# Nanobody variants against electron transfer DM13

Our target is electron transfer DM13, from Pseudomonadota.

Target sequence: MLEEKAQSALFTAELTRGLKGSDFLHWGEGTISVSTTEIVHEGKLAPGPDYMVYLTNEFVEDEAEFEVIKDQARLIGPVKTFGGFLLSVPEGVDVNAHTTVVVWCESFGEFITAAKYR

Starting nanobody, numbered sequentially along its chain: QVQLQESGGGLVQAGGSLRLSCTTSGFTSGIYMVSWFRQAPGEEREFVGVILVENGGTDYADSVKGRFTISRDNAKNTFYLQMNSLKTEDTAVYYCAAFVLVNEDTDEFEYYWGQGTQVTVSS

In silico complex, binder last:
């Protein structure tokens, strides 16, 4: 399922644990695949509550950087699984207008991970 | 029969210390992390701190950093919140919560919450 959806992607990017904001509680790894209709993750995320996925116009690597641009970020949806996810791109969101997938913990205001896909 | 029970709340003077306990029972899957939250009357519930069970790593809200410490007992069923240098603004009901893997096939996690314990800091 995820593998099949990932093969139809327009863009791909890698989540790595080497980001400035990565630590023992906040990390991701694996492949993000972006199409006009779906965002697919194959890999792992550090488990945590209330994760939300955003698209941004600039690559960010930590909490402080994301908070500067969060007002301009486009919300995609919640993530509740940490061994891969599939999210629908909301109507009206153009993935070509953005560059970066960000995973954010809304409850704690914490940066989890990000990948630049274009 | 999953249970979390907070205890140790009470009345304390500003500048004083208090130790809260969170006793866990009935968890068949391992607890991934335990967090402390607090809520003052008329306010939203606020994050206080977290401990990752696997390696004991901790993090805290800026408002309590340096004053509060989370730890776990040797029997591994009780988590503590040590609160030092207490201020009147620390007055709240304190809750512990456990984040637990509930479905290994889907990597699904759930929070379980305690009932809360009142901490009142007087000047």

All the structures and binding effects we discuss come from a prediction model rather than from laboratory measurements.

## D59G+D107E

Our model suggests that D59G+D107E leaves recognition of the target about the same, so the starting design remains our parent sequence. In the binder's CDR2, Asp59 has no steady contact, and glycine only grazes target Phe24. In CDR3, Glu107 keeps aspartate's hydrogen bond to the backbone of target Gly83 but gives up its packing against Phe82.

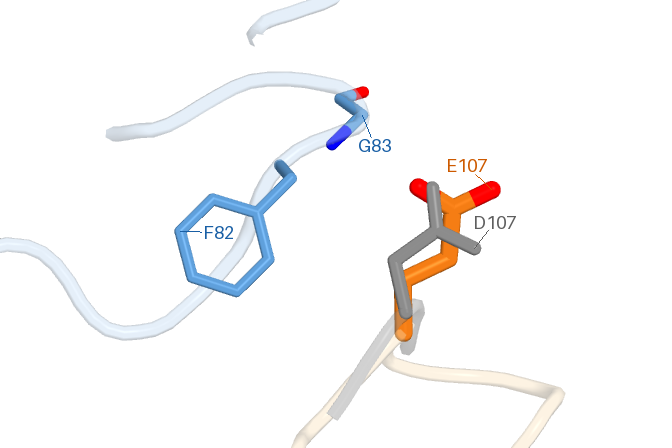
D107E beside target Phe82 and Gly83, with the old side chain in gray, the new one in orange and target residues in blue. Only one of the repeated predictions is pictured each time, with dashes for its possible hydrogen bonds; the description keeps to bonds found in a majority of the models.

## L52V+D59R

Predicted binding under L52V+D59R is preserved, and we keep the parent sequence. Binder Val52 rests on target Phe24, as leucine does. Arg59 forms salt bridges with target Asp23 and Glu110, lies against Phe24 and Leu25, and hydrogen bonds to His26. Arginine looks well suited to this acidic neighborhood, and the contacts do not explain why the variant gains nothing.

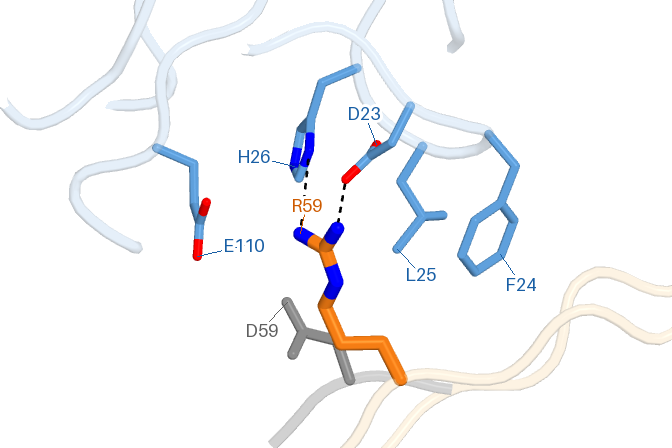
D59R with target Asp23, Phe24, Leu25, His26 and Glu110.

## F109V

On this prediction, F109V would make binding weaker. The parent's Phe109, in CDR3, sits against target Pro47 and Phe82. Valine may be too short to cover those two rings, but the model cannot place this variant reliably, so that remains an inference.

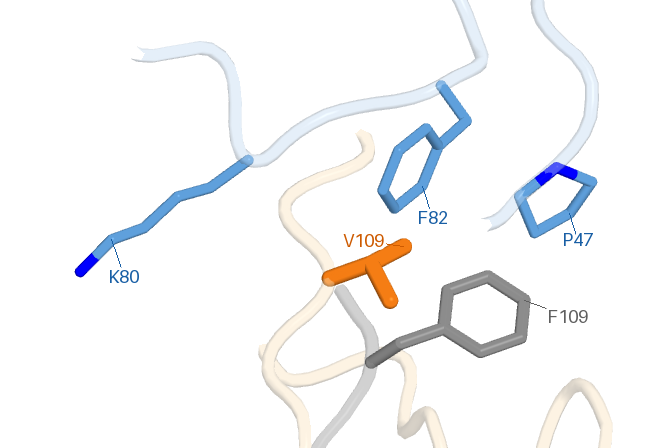
F109V with target Pro47, Lys80 and Phe82.

## F109I

Now take F109I, whose predicted binding is on par with that of the parent sequence, which we retain. Ile109 reaches target Pro47, Gly48 and Phe82, so this position can apparently manage without a ring. Elsewhere, binder Thr106 gains a backbone hydrogen bond with target Gly83, and binder Asp107 a salt bridge with target Lys44. Binder Phe99, however, loses target Pro47 and Phe82, and these shifts may cancel out.

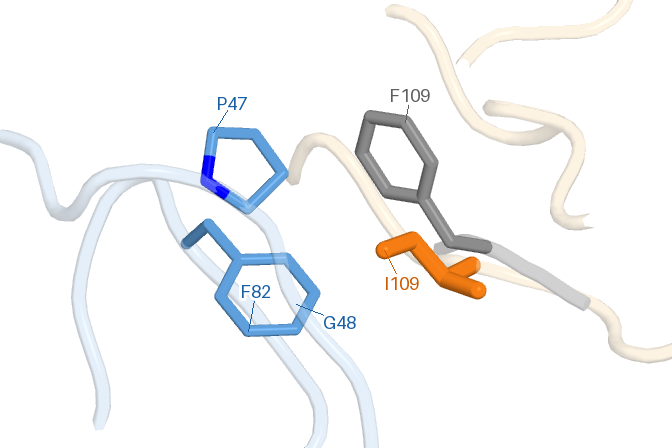
F109I with target Pro47, Gly48 and Phe82.

## Y32N+G57S

From what the model says, Y32N+G57S likely diminishes binding. In the parent, Tyr32 of CDR1 leans on target Pro47, while Gly57 of CDR2 just brushes target Phe24. Aromatic rings pair well with proline, and asparagine would give that up. With two substitutions and no dependable structure, though, we cannot assign the loss.

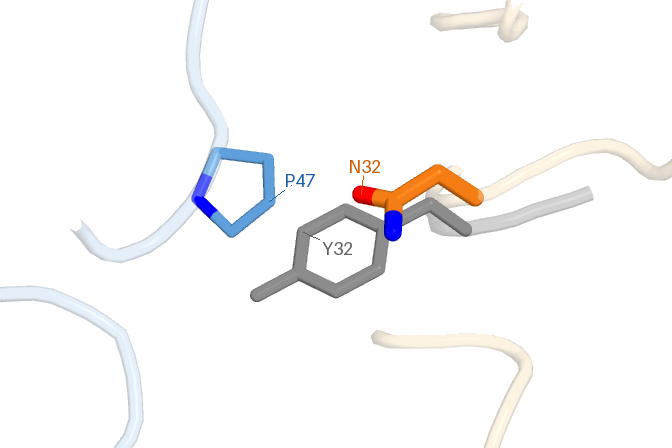
Y32N with target Pro47.

## F109W

Our model suggests that F109W greatly enhances recognition of the target, and this variant becomes the parent sequence. Trp109 has the same target partners as phenylalanine, Pro47 and Phe82, and binder Asp107 now also touches target Thr81. The broader indole ring plausibly covers this nonpolar patch more fully.

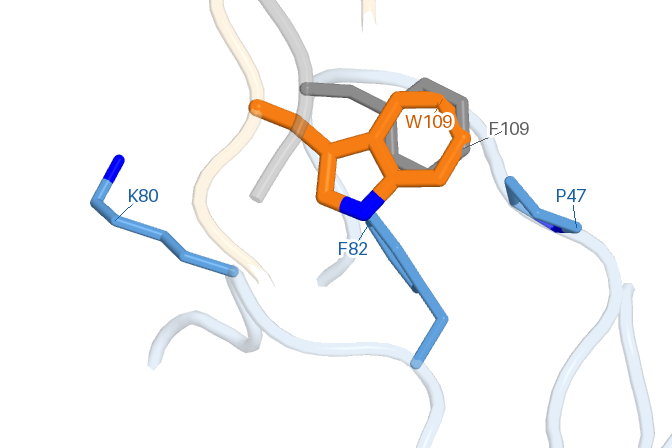
F109W with target Pro47, Lys80 and Phe82.

## S35D+F99L

Computed binding under S35D+F99L is improved, so we carry both substitutions forward. Binder position 35, in CDR1, has no steady target contact as serine or aspartate. In CDR3, Leu99 keeps target Pro47 and Gly48 but lets go of Pro49 and Phe82, while binder Trp113 picks up target Phe108. That exchange does not obviously explain the gain.

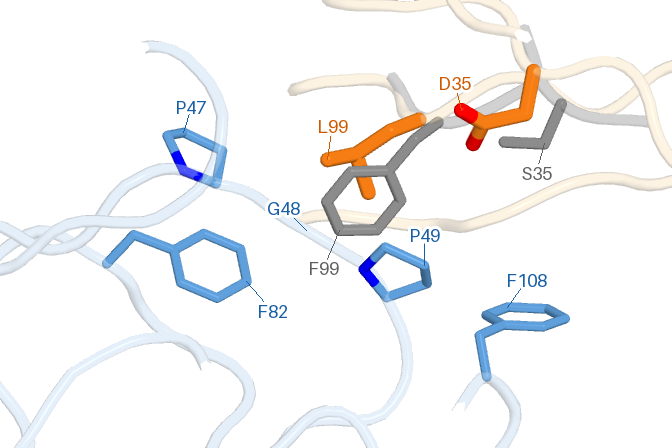
S35D+F99L with target Pro47, Gly48, Pro49, Phe82 and Phe108.

## L52I+W109Y

On this prediction, L52I+W109Y would make binding much weaker. Binder Ile52 holds target Phe24 but loses Leu25. Tyr109 holds target Phe82 but loses Pro47, and binder Asp107 comes away from target Thr81. Target Lys80 gains a backbone hydrogen bond with Tyr109 and a salt bridge with the binder's own Glu110. These polar links seem a poor trade for the lost packing, although we cannot separate the two substitutions.

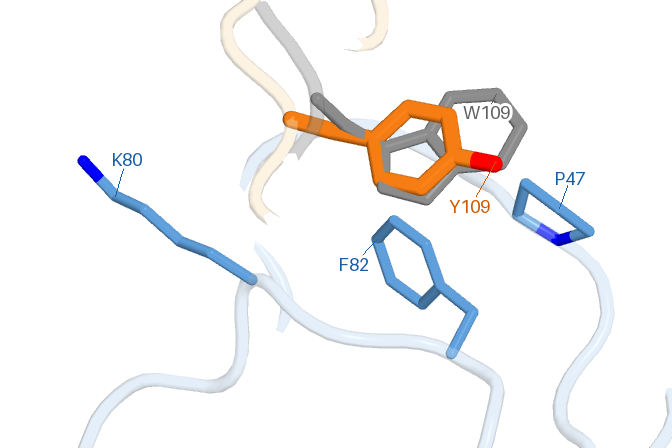
W109Y with target Pro47, Lys80 and Phe82.

## D107S+Y111V

For D107S+Y111V, modelled binding is far weaker than that of the parent sequence. The parent's Asp107 touches target Thr81 and hydrogen bonds to the backbone of Phe82 and Gly83, while its Tyr111 rests on target Pro49. A carboxylate is a good acceptor for backbone amides, and serine may fall short of them. Valine also removes a ring, and without a reliable structure either change could be responsible.

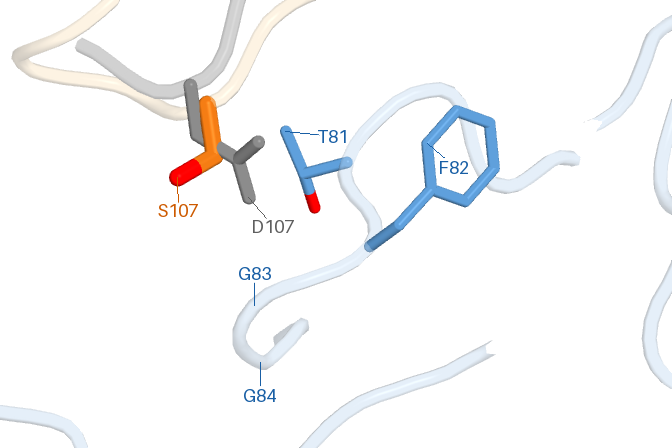
D107S with target Thr81, Phe82, Gly83 and Gly84.

## V50Y+D59N

From what the model says, V50Y+D59N likely diminishes binding sharply. The parent's Val50, in CDR2, meets target Leu25, and its Asp59 touches target Phe24 near the similarly charged Asp23. Asparagine should ease that repulsion, whereas tyrosine may crowd the space valine occupies. The variant's placement is uncertain, so crowding is only a guess.

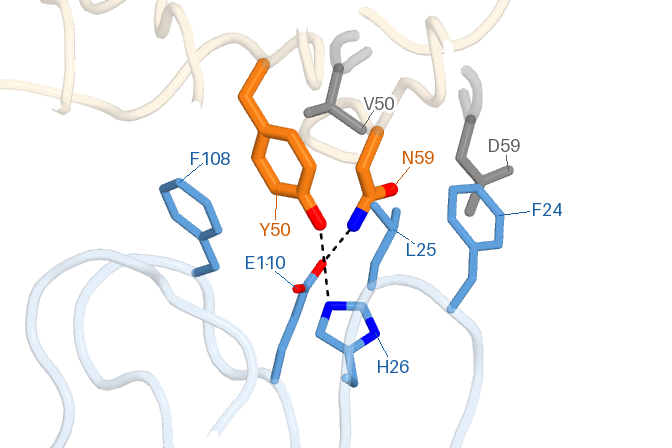
V50Y+D59N with target Phe24, Leu25, His26, Phe108 and Glu110.

## L52I+W109Y+Y111Q

Our model suggests that L52I+W109Y+Y111Q severely hinders recognition of the target. Yet all three positions keep their target partners: Phe24 and Leu25 for Ile52, Pro47 and Phe82 for Tyr109, and Pro49 for Gln111. The losses lie elsewhere, as binder Asp59 leaves target Phe24 and binder Asp107 drops its hydrogen bond to target Phe82. Both variants containing L52I+W109Y fare badly, which fits a preference for tryptophan at 109 without clearing Ile52.

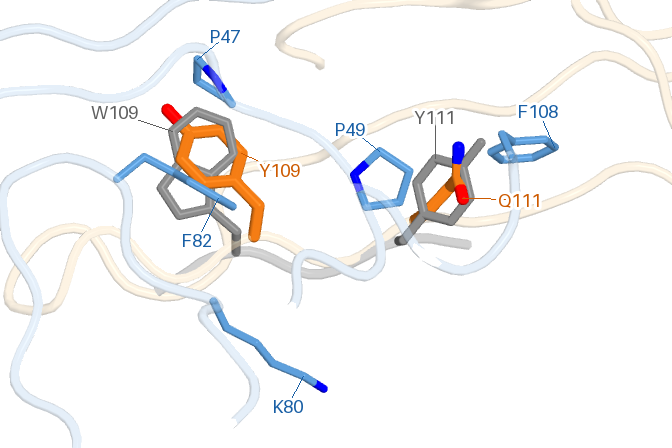
W109Y+Y111Q with target Pro47, Pro49, Lys80, Phe82 and Phe108.

## D35S

Predicted binding under D35S is impaired, so the parent sequence keeps Asp35. This reversion isolates binder position 35 and tells us that aspartate is preferred when Leu99 is present. Neither aspartate nor serine steadily touches the target here, so the contacts offer no reason.

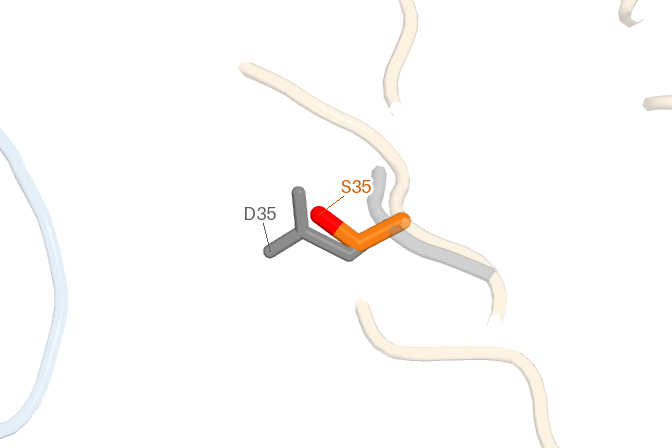
D35S, with no target residue near enough to be drawn.

## D35S+L99F+Y111N

On this prediction, D35S+L99F+Y111N would make binding stronger, and we adopt it as the parent sequence. Binder Phe99 regains target Pro49 and Phe82, and Asn111 stays against target Pro49. Binder Met33, Ser35 and Phe47 now gather around target Phe108, and binder Phe37 reaches target Ser107. In exchange, binder Val50, Asp59 and Trp113 lose target Leu25, Phe24 and Phe108, respectively.

Notice that two of these substitutions restore starting residues. Only Y111N separates this sequence from the earlier F109W parent, which it outranks, so asparagine appears helpful in that background. Perhaps the smaller side chain lets the nanobody settle differently.

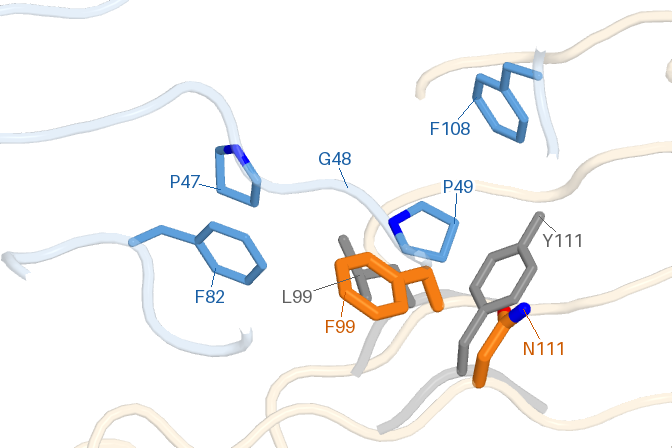
L99F+Y111N with target Pro47, Gly48, Pro49, Phe82 and Phe108.

## F99I

With F99I, expected binding is far weaker than that of the parent sequence. Ile99 retains target Gly48 and Pro49 but loses Pro47 and Phe82. Binder Met33 and Ser35 also leave target Phe108, and binder Phe37 leaves target Ser107, while binder Val50 and Asp59 return to target Leu25 and Phe24. Isoleucine branches close to the backbone and probably cannot bridge the two target loops as the phenyl ring does.

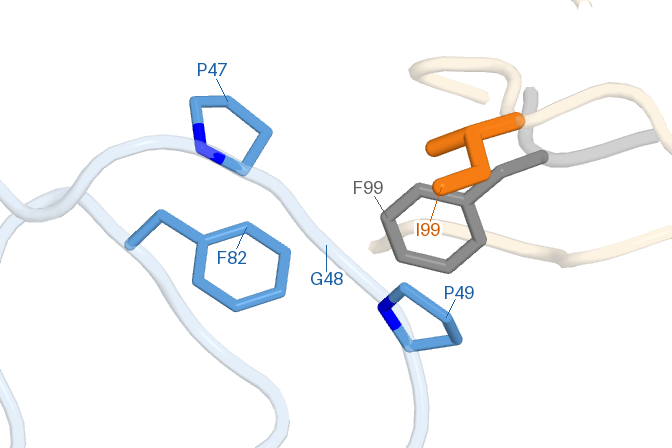
F99I with target Pro47, Gly48, Pro49 and Phe82.

## V34I+F99L+D107G

From what the model says, V34I+F99L+D107G likely diminishes binding a great deal. Binder position 34, in CDR1, has no steady contact before or after. Leu99 again gives up target Pro49 and Phe82. Gly107 loses aspartate's hydrogen bonds and merely skims target Lys80, Thr81 and Phe82. Since leucine features in an earlier parent, we might suspect glycine, but Leu99 also lacks the help of Asp35 here.

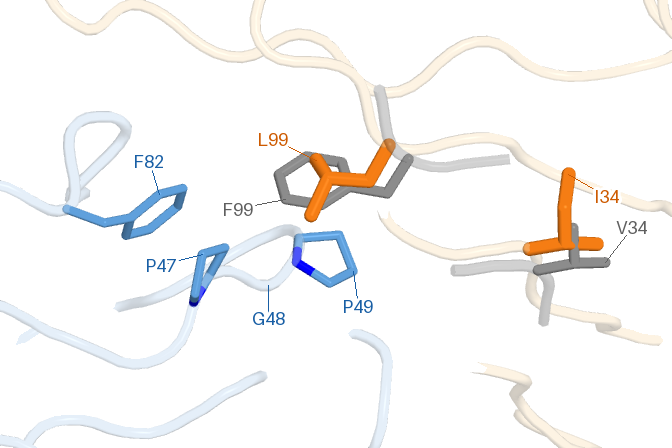
V34I+F99L with target Pro47, Gly48, Pro49 and Phe82.

## F99V+D107E

Our model suggests that F99V+D107E strongly hinders recognition of the target, and it yields no trustworthy arrangement of the complex. Valine is probably too small to span target Pro47, Gly48, Pro49 and Phe82 as binder Phe99 does. Glutamate may disturb aspartate's hydrogen bonds to target Phe82 and Gly83, though it is tolerated in D59G+D107E. Suspicion therefore leans toward valine, without proof.

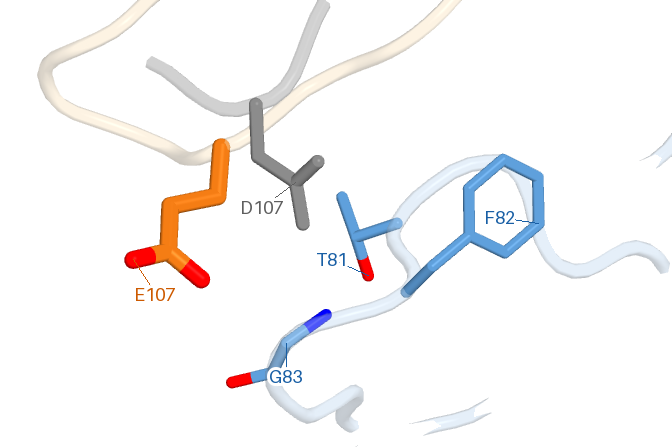
D107E with target Thr81, Phe82 and Gly83.

## F109W+Y111N and what the target wants

The best design in the series carries F109W+Y111N and is predicted to bind far better than the start, with a confidently modelled interface.

Final sequence: QVQLQESGGGLVQAGGSLRLSCTTSGFTSGIYMVSWFRQAPGEEREFVGVILVENGGTDYADSVKGRFTISRDNAKNTFYLQMNSLKTEDTAVYYCAAFVLVNEDTDEWENYWGQGTQVTVSS

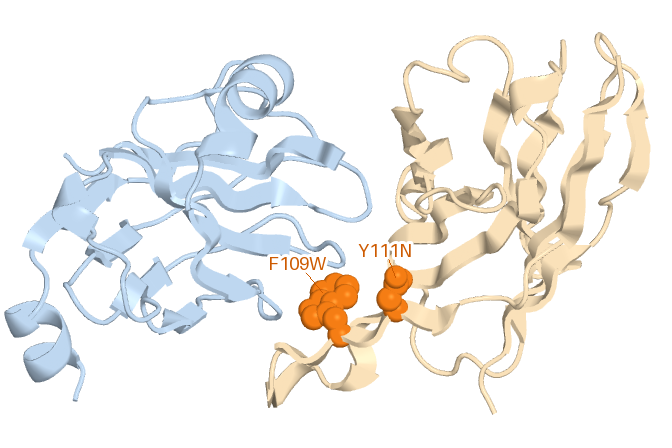
The whole final complex, with the target in pale blue, the binder in pale orange and the side chains that differ from the start as orange spheres.

So what do the predictions favor? Above all, they favor a CDR3 that lays broad nonpolar side chains across target Pro47 to Pro49 and Phe82. Tryptophan is the best residue tried at binder position 109. Phenylalanine suits 99, although leucine works alongside Asp35. Beside them, Asp107 supplies hydrogen bonds to the target backbone at Phe82 and Gly83, and the small, polar Asn111 is preferred to tyrosine against target Pro49.

Around this core, the favored design keeps binder Tyr32 on target Pro47 and binder Leu52 on target Phe24 and Leu25. It also surrounds target Phe108 with the binder's largely nonpolar cluster of Met33, Ser35, Phe37, Phe47 and Val50.

The predictions argue directly against valine at binder position 109 and isoleucine at 99. They also disfavor variants with Asn32, Tyr50, Val99, Tyr109, Val111, or serine or glycine at 107, though we see these only in combination with other substitutions. Finally, no variant that adds a salt bridge outranks its parent sequence, so the predictions seem to reward close nonpolar fit more than extra charge pairs.